Interviewer: What is the target, and where does the binder sit?

Designer: It is a bacterial Ig domain-containing protein from Lentilactobacillus, possibly just one domain of it. The starting minibinder, 76 residues long, lays its strands along exposed strand edges of the target.

Interviewer: Here is the target sequence: MTGTKVTLYEGRKTIAKKKSSGNFSIKVTKPLNFKNKYHLLATKKGYTSKKINLKIIVKRIDYDAKIKQITNQIKAIKNQVKPLRQQVQAMEPFINALENDDPTSSDYQTALQQANGNAEAYEDQYNNLKAQIKADSNPLGLLYYQRQAYIYKSMQQYNGKVQL

And here is the starting binder: SDSDADNLLYDLTIKVRPPPNGGNFLALEITVADDDGKETVTRAIVEFEPDDDDDDDKKKSEVEVEIEIVVPADPQ

Predicted structure:
């Protein structure tokens, strides 16, 4: 019969209140900064008032460790791929000469000598290395995205500073 | 920029359920939502004590309790 009143305070300021004899909800649509102190005051006729202090704890996450782990994985992939990229880069001018397919040119004949007389095998090796680089590098896209996501969350959790 | 992480803003909903029979307590369900709409729900029971003998010293008669609300900062 007698209703219960619940009042939400920010410090000394009332920011929401409601009274009902049944179930009810208080939805506070003003965004709250949990650095401020909040409490509820619950009152019911014939009963001692209850002050309910809300201790709001934002659990900190060690994003630096997560960022470091992802950075190490990126570095390992780049180190694995680097010698393959160097080889592909060294092959590129010879591949270009072979693909121009002018046997009378000195560039073609030099490239054919580099290929030990077998242009098809040399081109196959070049294409296989490029496919290996693509396969080995494939995880990098997701790793970069995940690292940026953790950097952004670190900024939201810690005073806006980013640790790399 | 130079603000700490505790400057994040949260939405708050408080659901209050009185007991169905006899007991004099409130079941509270406190929902905290961040900017992404991720919700943390904390449930607590707060008991009322009857006023003793109708003494007119009410300006000081309130009892304090504390509810901890732990908001994880890591997205799921």
């Amino acid at each position: 019969m007698t209703g219960t009143k619940v009042t939400l305070y920010e410090g000394r300021k009332t920011i929401a209140k409601k009274k009902s004899s049944g179930n009810f909800s208080i939805k506070v649509t003003k965004p709250l900064n949990f650095k401020n102190k909040y409490h509820l005051l619950a009152t019911k006729k014939g009963y001692t008032s209850k002050k309910i202090n809300l201790k709001i704890i934002v659990k900190r996450i060690d994003y630096d460790a997560k960022i470091k782990q992802i950075t190490n994985q990126i570095k390992a992939i780049k180190n694995q791929v680097k010698p393959l990229r160097q080889q592909v880069q060294a092959m590129e001018p010879f591949i270009n000469a072979l693909e121009n397919d002018d046997p009378t040119s000195s560039d073609y004949q030099t490239a054919l000598q580099q290929a030990n007389g077998n242009a098809e095998a040399y081109e196959d090796q070049y294409n296989n290395l490029k496919a290996q680089i693509k396969a080995d590098s494939n995880p990098l896209g997701l790793l970069y995205y995940q690292r940026q996501a953790y950097i952004y969350k670190s900024m939201q959790q810690y005073n806006g500073k980013v640790q790399l | 920029s130079d603000s700490d992480a505790d400057n994040l803003l949260y939405d708050l909903t408080i659901k209050v359920r009185p007991p169905p029979n006899g007991g004099n307590f409130l079941a509270l369900e406190i929902t905290v939502a961040d900017d992404d709409g991720k919700e943390t729900v904390t449930r607590a029971i707060v008991e009322f004590e009857p006023d003793d003998d109708d003494d007119d010293d009410k300006k000081k008669s309130e009892v304090e309790v504390e509810i901890e609300i732990v908001v994880p900062a890591d997205p799921q």

How are substitutions judged?

Designer: Structures and outcomes alike are computed, not measured, with each effect inferred from the predicted quality of the interface. Every variant is compared with the reference, the best design so far. Substituted residues are the binder's, and the residues they touch are the target's.

Interviewer: In S1W/D4R, neither original residue has a steady target contact. Is the variant a weaker or stronger partner?

Designer: Apparently neither, in the prediction. Trp1 reaches the target's Met155, while Arg4 finds no lasting partner. A contact at the probably mobile chain end seems worth little.

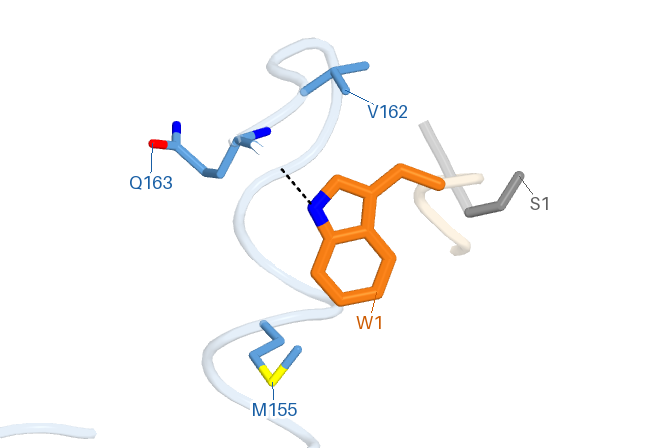
S1W beside target Met155, Val162 and Gln163, with the old side chain gray, the new one orange and target residues blue. Each close-up shows one of several predicted models, with close polar atoms joined by dashes; the discussion ignores those that don't recur across predictions.

Interviewer: Asp6 grazes the target's Asn33 and Lys35, and Leu9 rests on Asn33. How does D6N/L9F alter the interaction?

Designer: It is predicted to be essentially unaltered. Asn6 settles against Lys35 and Phe9 against Pro31, perhaps trading one surface contact for another.

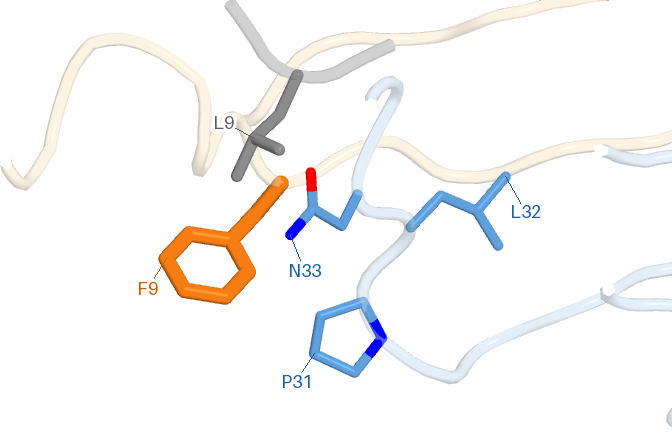
L9F with target Pro31, Leu32 and Asn33.

Interviewer: Leu12 lies against the target's Leu8 and Leu32 and pairs its backbone with Val28, while Arg17 touches Asn23. Does L12I/R17P make a better binder?

Designer: No, a far worse one by prediction, with no reliable placement on the target. Proline suits strands poorly, and isoleucine branches closer to the backbone than leucine, so either could disturb this first strand.

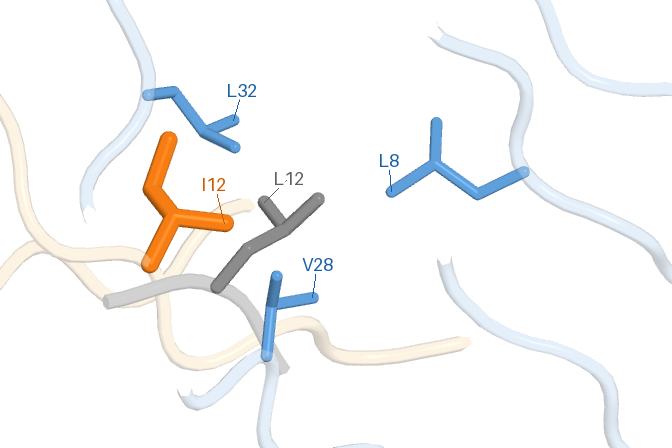
L12I with target Leu8, Val28 and Leu32.

Interviewer: Next is A5Q/V16L/D51W. Ala5 brushes the target's Asn159, Val16 sits on Val6 and pairs with Phe24, and Asp51 touches Gly46 and Tyr47 and hydrogen-bonds to Thr48. Weaker or stronger?

Designer: Weaker, the model suggests. Gln5 has no steady partner, Trp51 loses the bonds to Thr48, and Leu16 leaves Val6 and Phe24. The binder's Arg17 and Pro18 also let go, so the end of that strand may be peeling away.

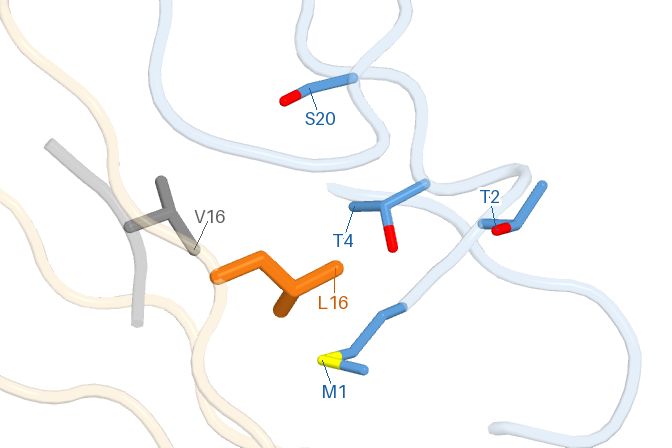
V16L near target Met1, Thr2, Thr4 and Ser20, with the old binder laid onto the new pose.

Interviewer: Ala5 and Asp6 only skim the target, at Asn159 and at Asn33 and Lys35. What does A5E/D6G do?

Designer: The predicted interaction is greatly diminished, and no dependable pose emerges. Such faint contacts don't explain that, though glycine may destabilize the binder's helix.

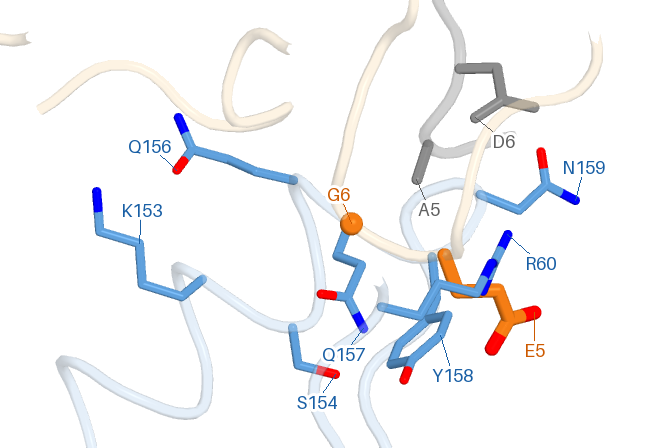
A5E/D6G laid onto the earlier pose, near target Arg60, Lys153, Gln157 and Asn159.

Interviewer: A5V/K15M/L28K changes Ala5 again, along with Lys15, lightly touching the target's Phe24 and Ser25, and Leu28, lightly touching Leu40 and Ile52. A better binder?

Designer: No, it is predicted to be much worse and cannot be placed with confidence. Lys28 may bring charge into a hydrophobic region, but the three effects can't be separated.

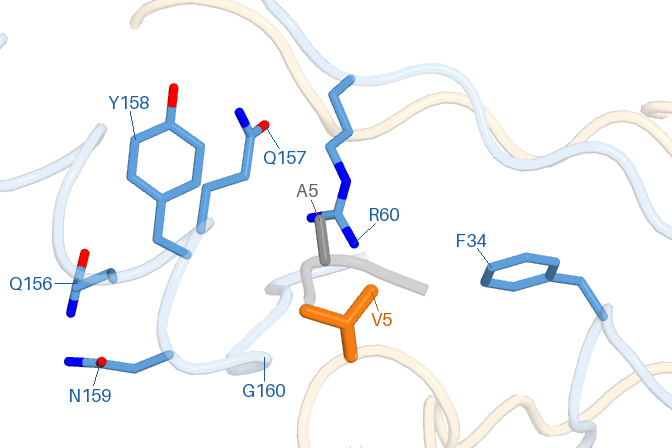
A5V with target Phe34, Arg60, Gln157 and Asn159.

Interviewer: A5K/L26K replaces the same alanine and Leu26, which leans on the target's Thr4. Is this partner weaker or stronger?

Designer: Much weaker, as modelled. The binder shifts, Lys5 hardly reaches Arg60 and Val162, and Lys26 holds nothing steadily. The binder's Val16 also loses target Val6. Added positive charge may sit badly against this lysine-rich target.

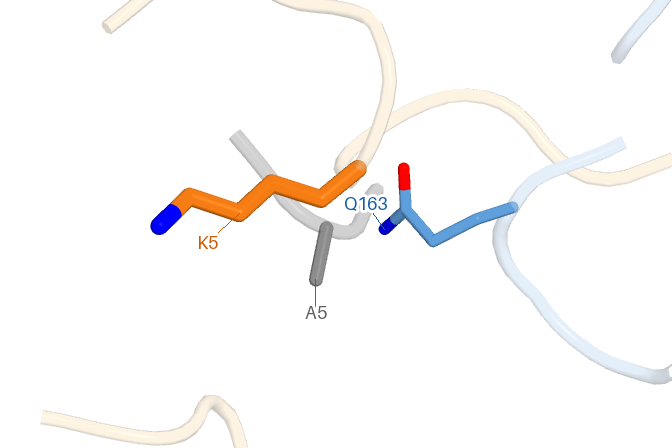
A5K near target Gln163, with the old binder laid onto the new pose.

Interviewer: Tyr10 pairs with the target's Leu32 and rests on Phe34. Phe48 nestles among Thr4, Ala42, Lys44, Tyr47 and Lys50. How does Y10R/F48N affect the interaction?

Designer: It stays about the same in the prediction. Arg10 only grazes Val28 through Lys30, and Asn48 keeps just Tyr47. The pose shifts and the binder's Asn7 pairs with target Phe34, which may offset losing the aromatic rings.

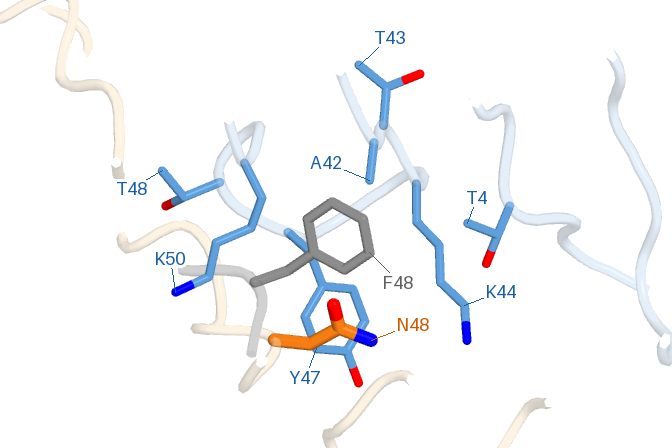
F48N with target Thr4, Ala42, Lys44, Tyr47 and Lys50.

Interviewer: Ile14 pairs with the target's Ile26 and touches Leu40, while Ser61 skims Thr48 and Ser49. Does I14L/S61E improve binding?

Designer: No, predicted binding is far worse, without a trustworthy pose. Leucine favors strands less than isoleucine does, which may matter here, though Glu61 could contribute too.

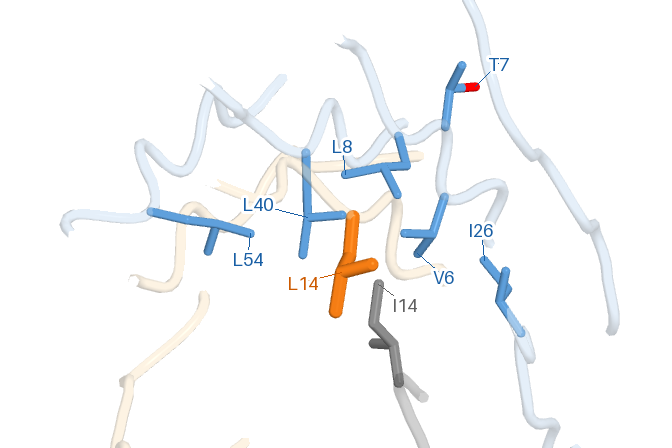
I14L laid onto the earlier pose, among target Val6, Leu8, Ile26, Leu40 and Leu54.

Interviewer: In S1Q/I67T, Ser1 has no steady contact, while Ile67 lies on the target's Ile52 and pairs with Asn53 and Lys55. Weaker or stronger?

Designer: Neither, it appears from the model. Gln1 stays free, and Thr67 now pairs with Lys55 and Ile57 and touches Ile56. The strand slides by two residues, which may preserve comparable backbone bonding.

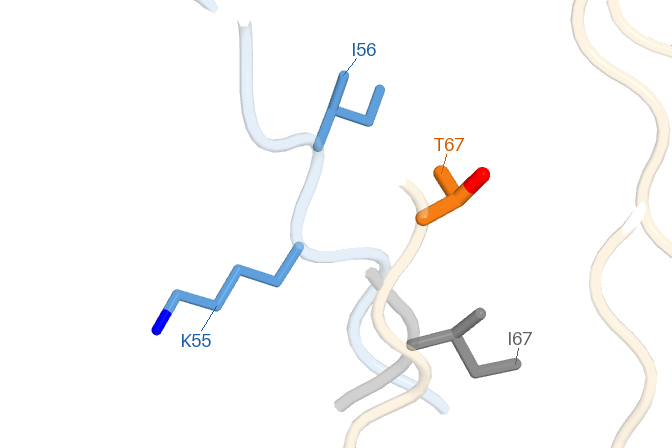
I67T with target Lys55 and Ile56, with the old binder laid onto the new pose.

Interviewer: D51S/I67V/A73I revisits Asp51, on the target's Gly46 to Thr48 loop, and Ile67, on Ile52. Ala73 only pairs its backbone with Lys59. How does the interaction change?

Designer: It is predicted to be enhanced, and this variant becomes the reference. Ser51 keeps Gly46 and Tyr47 but releases Thr48, and Val67 preserves the old contacts. Ile73 packs against Val58 and Arg60 and extends the pairing to Ile61. That longer stretch of paired strand is a plausible cause, though no variant isolates it.

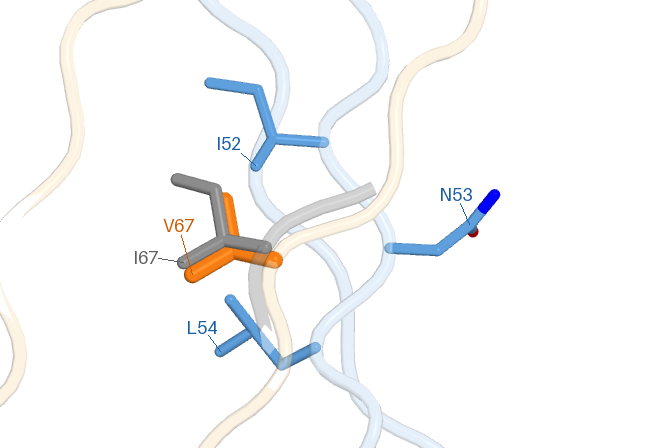
I67V with target Ile52, Asn53 and Leu54.

Interviewer: Gly23 makes a backbone hydrogen bond to the target's Lys44, Glu68 touches Lys55 and Ile57, and Val70 touches Ile57 and Lys59. Is G23N/E68R/V70I a better binder?

Designer: No, the prediction is far worse, with no credible pose. Arg68 would put positive charge beside Lys55, and the loop may need glycine's flexibility.

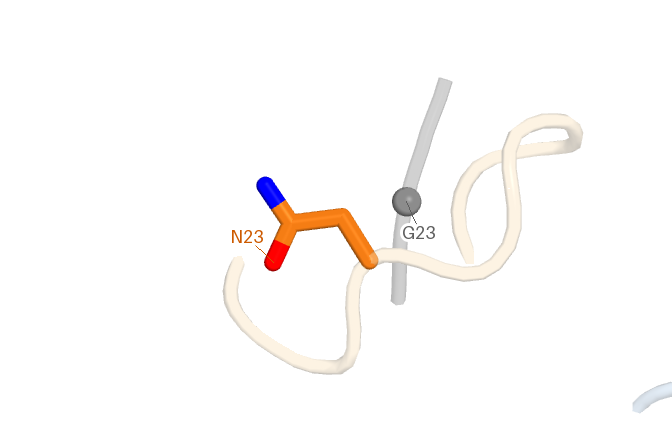
G23N laid onto the earlier pose, with no target residue close enough to draw.

Interviewer: In I14L/V16M/V63L, Ile14 touches the target's Leu40, Val16 touches Val6 and Phe24, and Val63 touches Lys50, all with paired backbones. Weaker or stronger?

Designer: Weaker, by the prediction. Yet the pairing survives, with Leu14 adding a bond to Ser25, Met16 reaching Ile26 and Leu63 reaching Thr48, although the binder's Leu26 loses target Thr4. Contacts explain little here. Each substitution removes a beta-branched side chain, the kind that favors strands.

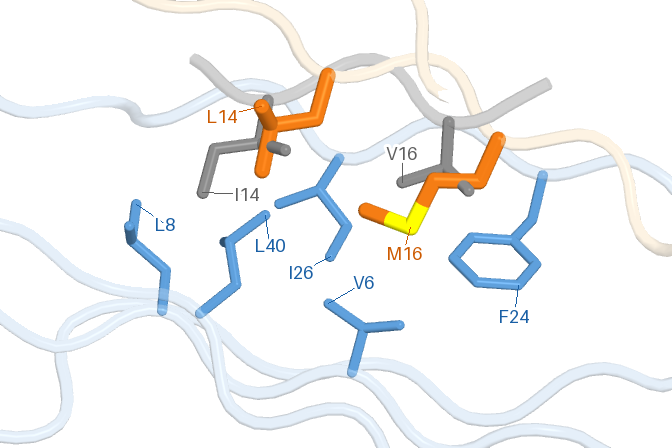
I14L/V16M with target Val6, Leu8, Phe24, Ile26 and Leu40.

Interviewer: In the current reference, Ala5 has no steady contact and Pro72 just brushes the target's Lys59. What does A5L/P72E do to the interaction?

Designer: The modelled interaction is enhanced, making this the new reference. Leu5 lies against Val58, Lys59 and Arg60. Glu72 meets Lys59 and Ile61 and forms a salt bridge with Lys66. Nonpolar packing and complementary charge may both help, as may removing proline from a strand.

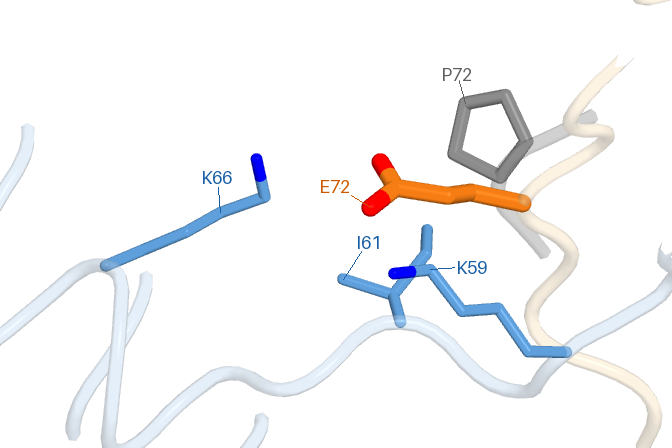
P72E with target Lys59, Ile61 and Lys66.

Interviewer: The binder's Leu8 grazes target Leu32 through Phe34, Thr13 touches Lys27, and Asp56 has no steady partner. Does L8A/T13I/D56K make it better?

Designer: No, it's predicted to be no different. Ala8 remains peripheral, Ile13 keeps Lys27 and Lys56 stays unengaged, so little changes at the interface.

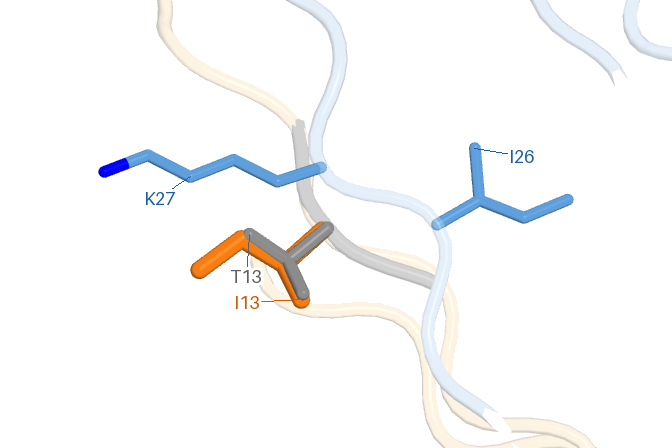
T13I with target Ile26 and Lys27.

Interviewer: Ile14 now touches the target's Leu8 as well as Leu40, Lys15 skims Phe24 and Ser25, and Pro75 rests on Arg60. Is I14V/K15E/P75I weaker or stronger?

Designer: Apparently neither, as computed. Val14 gives up Leu8 but keeps Leu40 and the Ile26 pairing, Glu15 stays marginal, and Ile75 makes a backbone hydrogen bond to Arg60. Valine's beta branch may explain why it is tolerated, whereas both Leu14 variants fare worse.

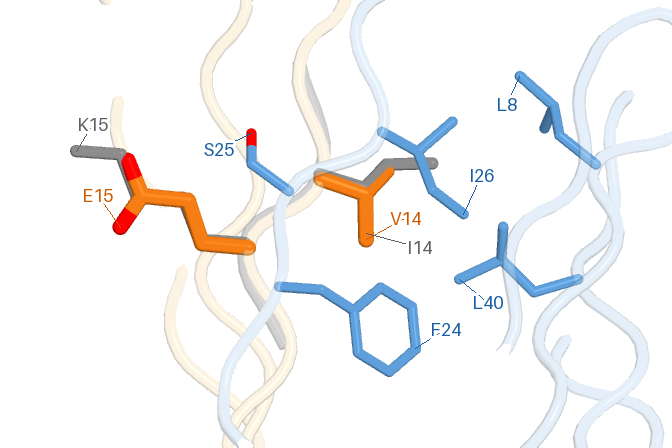
I14V/K15E with target Leu8, Phe24, Ser25, Ile26 and Leu40.

Interviewer: Leu9 sits on the target's Pro31 and Asn33, Leu12 on Leu8, Val28 and Leu32, and Asn24 on Tyr47. How does L9E/L12I/N24D alter the interaction?

Designer: It is diminished in the prediction. Asp24 keeps Tyr47, but Glu9 disengages, and Ile12 loses its Val28 pairing and only skims its neighbors. Both Ile12 variants fare worse, hinting that leucine's shape matters, though neither tests it alone.

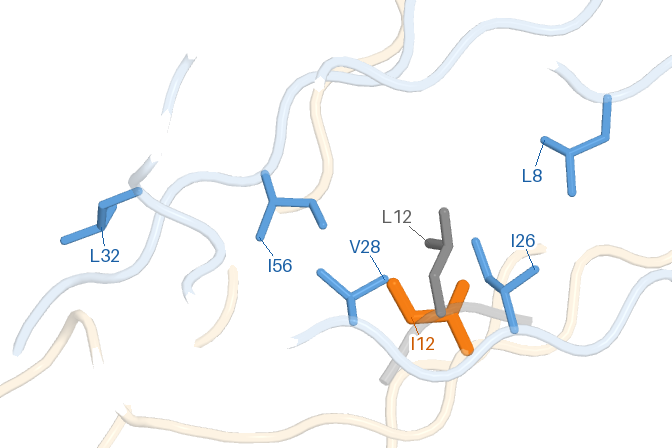
L12I with target Leu8, Ile26, Val28, Leu32 and Ile56.

Interviewer: Which design is best overall?

Designer: The one carrying A5L/D51S/I67V/P72E/A73I, which is predicted to bind better than the start, with a confidently modelled interface.

Its sequence is: SDSDLDNLLYDLTIKVRPPPNGGNFLALEITVADDDGKETVTRAIVEFEPSDDDDDDKKKSEVEVEVEIVVEIDPQ

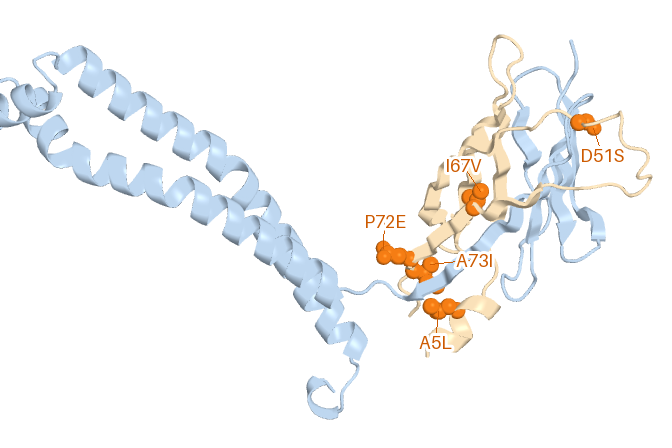
The final complex, with the target pale blue, the binder pale orange and side chains that differ from the start as orange spheres.

Interviewer: So what does this target want from a binder?

Designer: The predictions favor backbone pairing along two edges: binder residues 12 to 16 against target Phe24 to Val28, and binder residues 63 to 73 against target Ser49 to Ile61. On the binder, they favor leucine at 12, isoleucine or valine at 14, and valine at 16 and 63. Hydrophobic Leu5 and Ile73 suit the patch around target Val58, while the binder's Glu49, Glu64, Glu68 and Glu72 complement target lysines.

Most substitutions come in groups, so individual verdicts are tentative. Still, the predictions argue against proline in the first strand, glycine in the helix, lysine replacing binder Leu26 or Leu28, arginine facing target Lys55, and longer side chains replacing the beta-branched ones at binder positions 14, 16 and 63.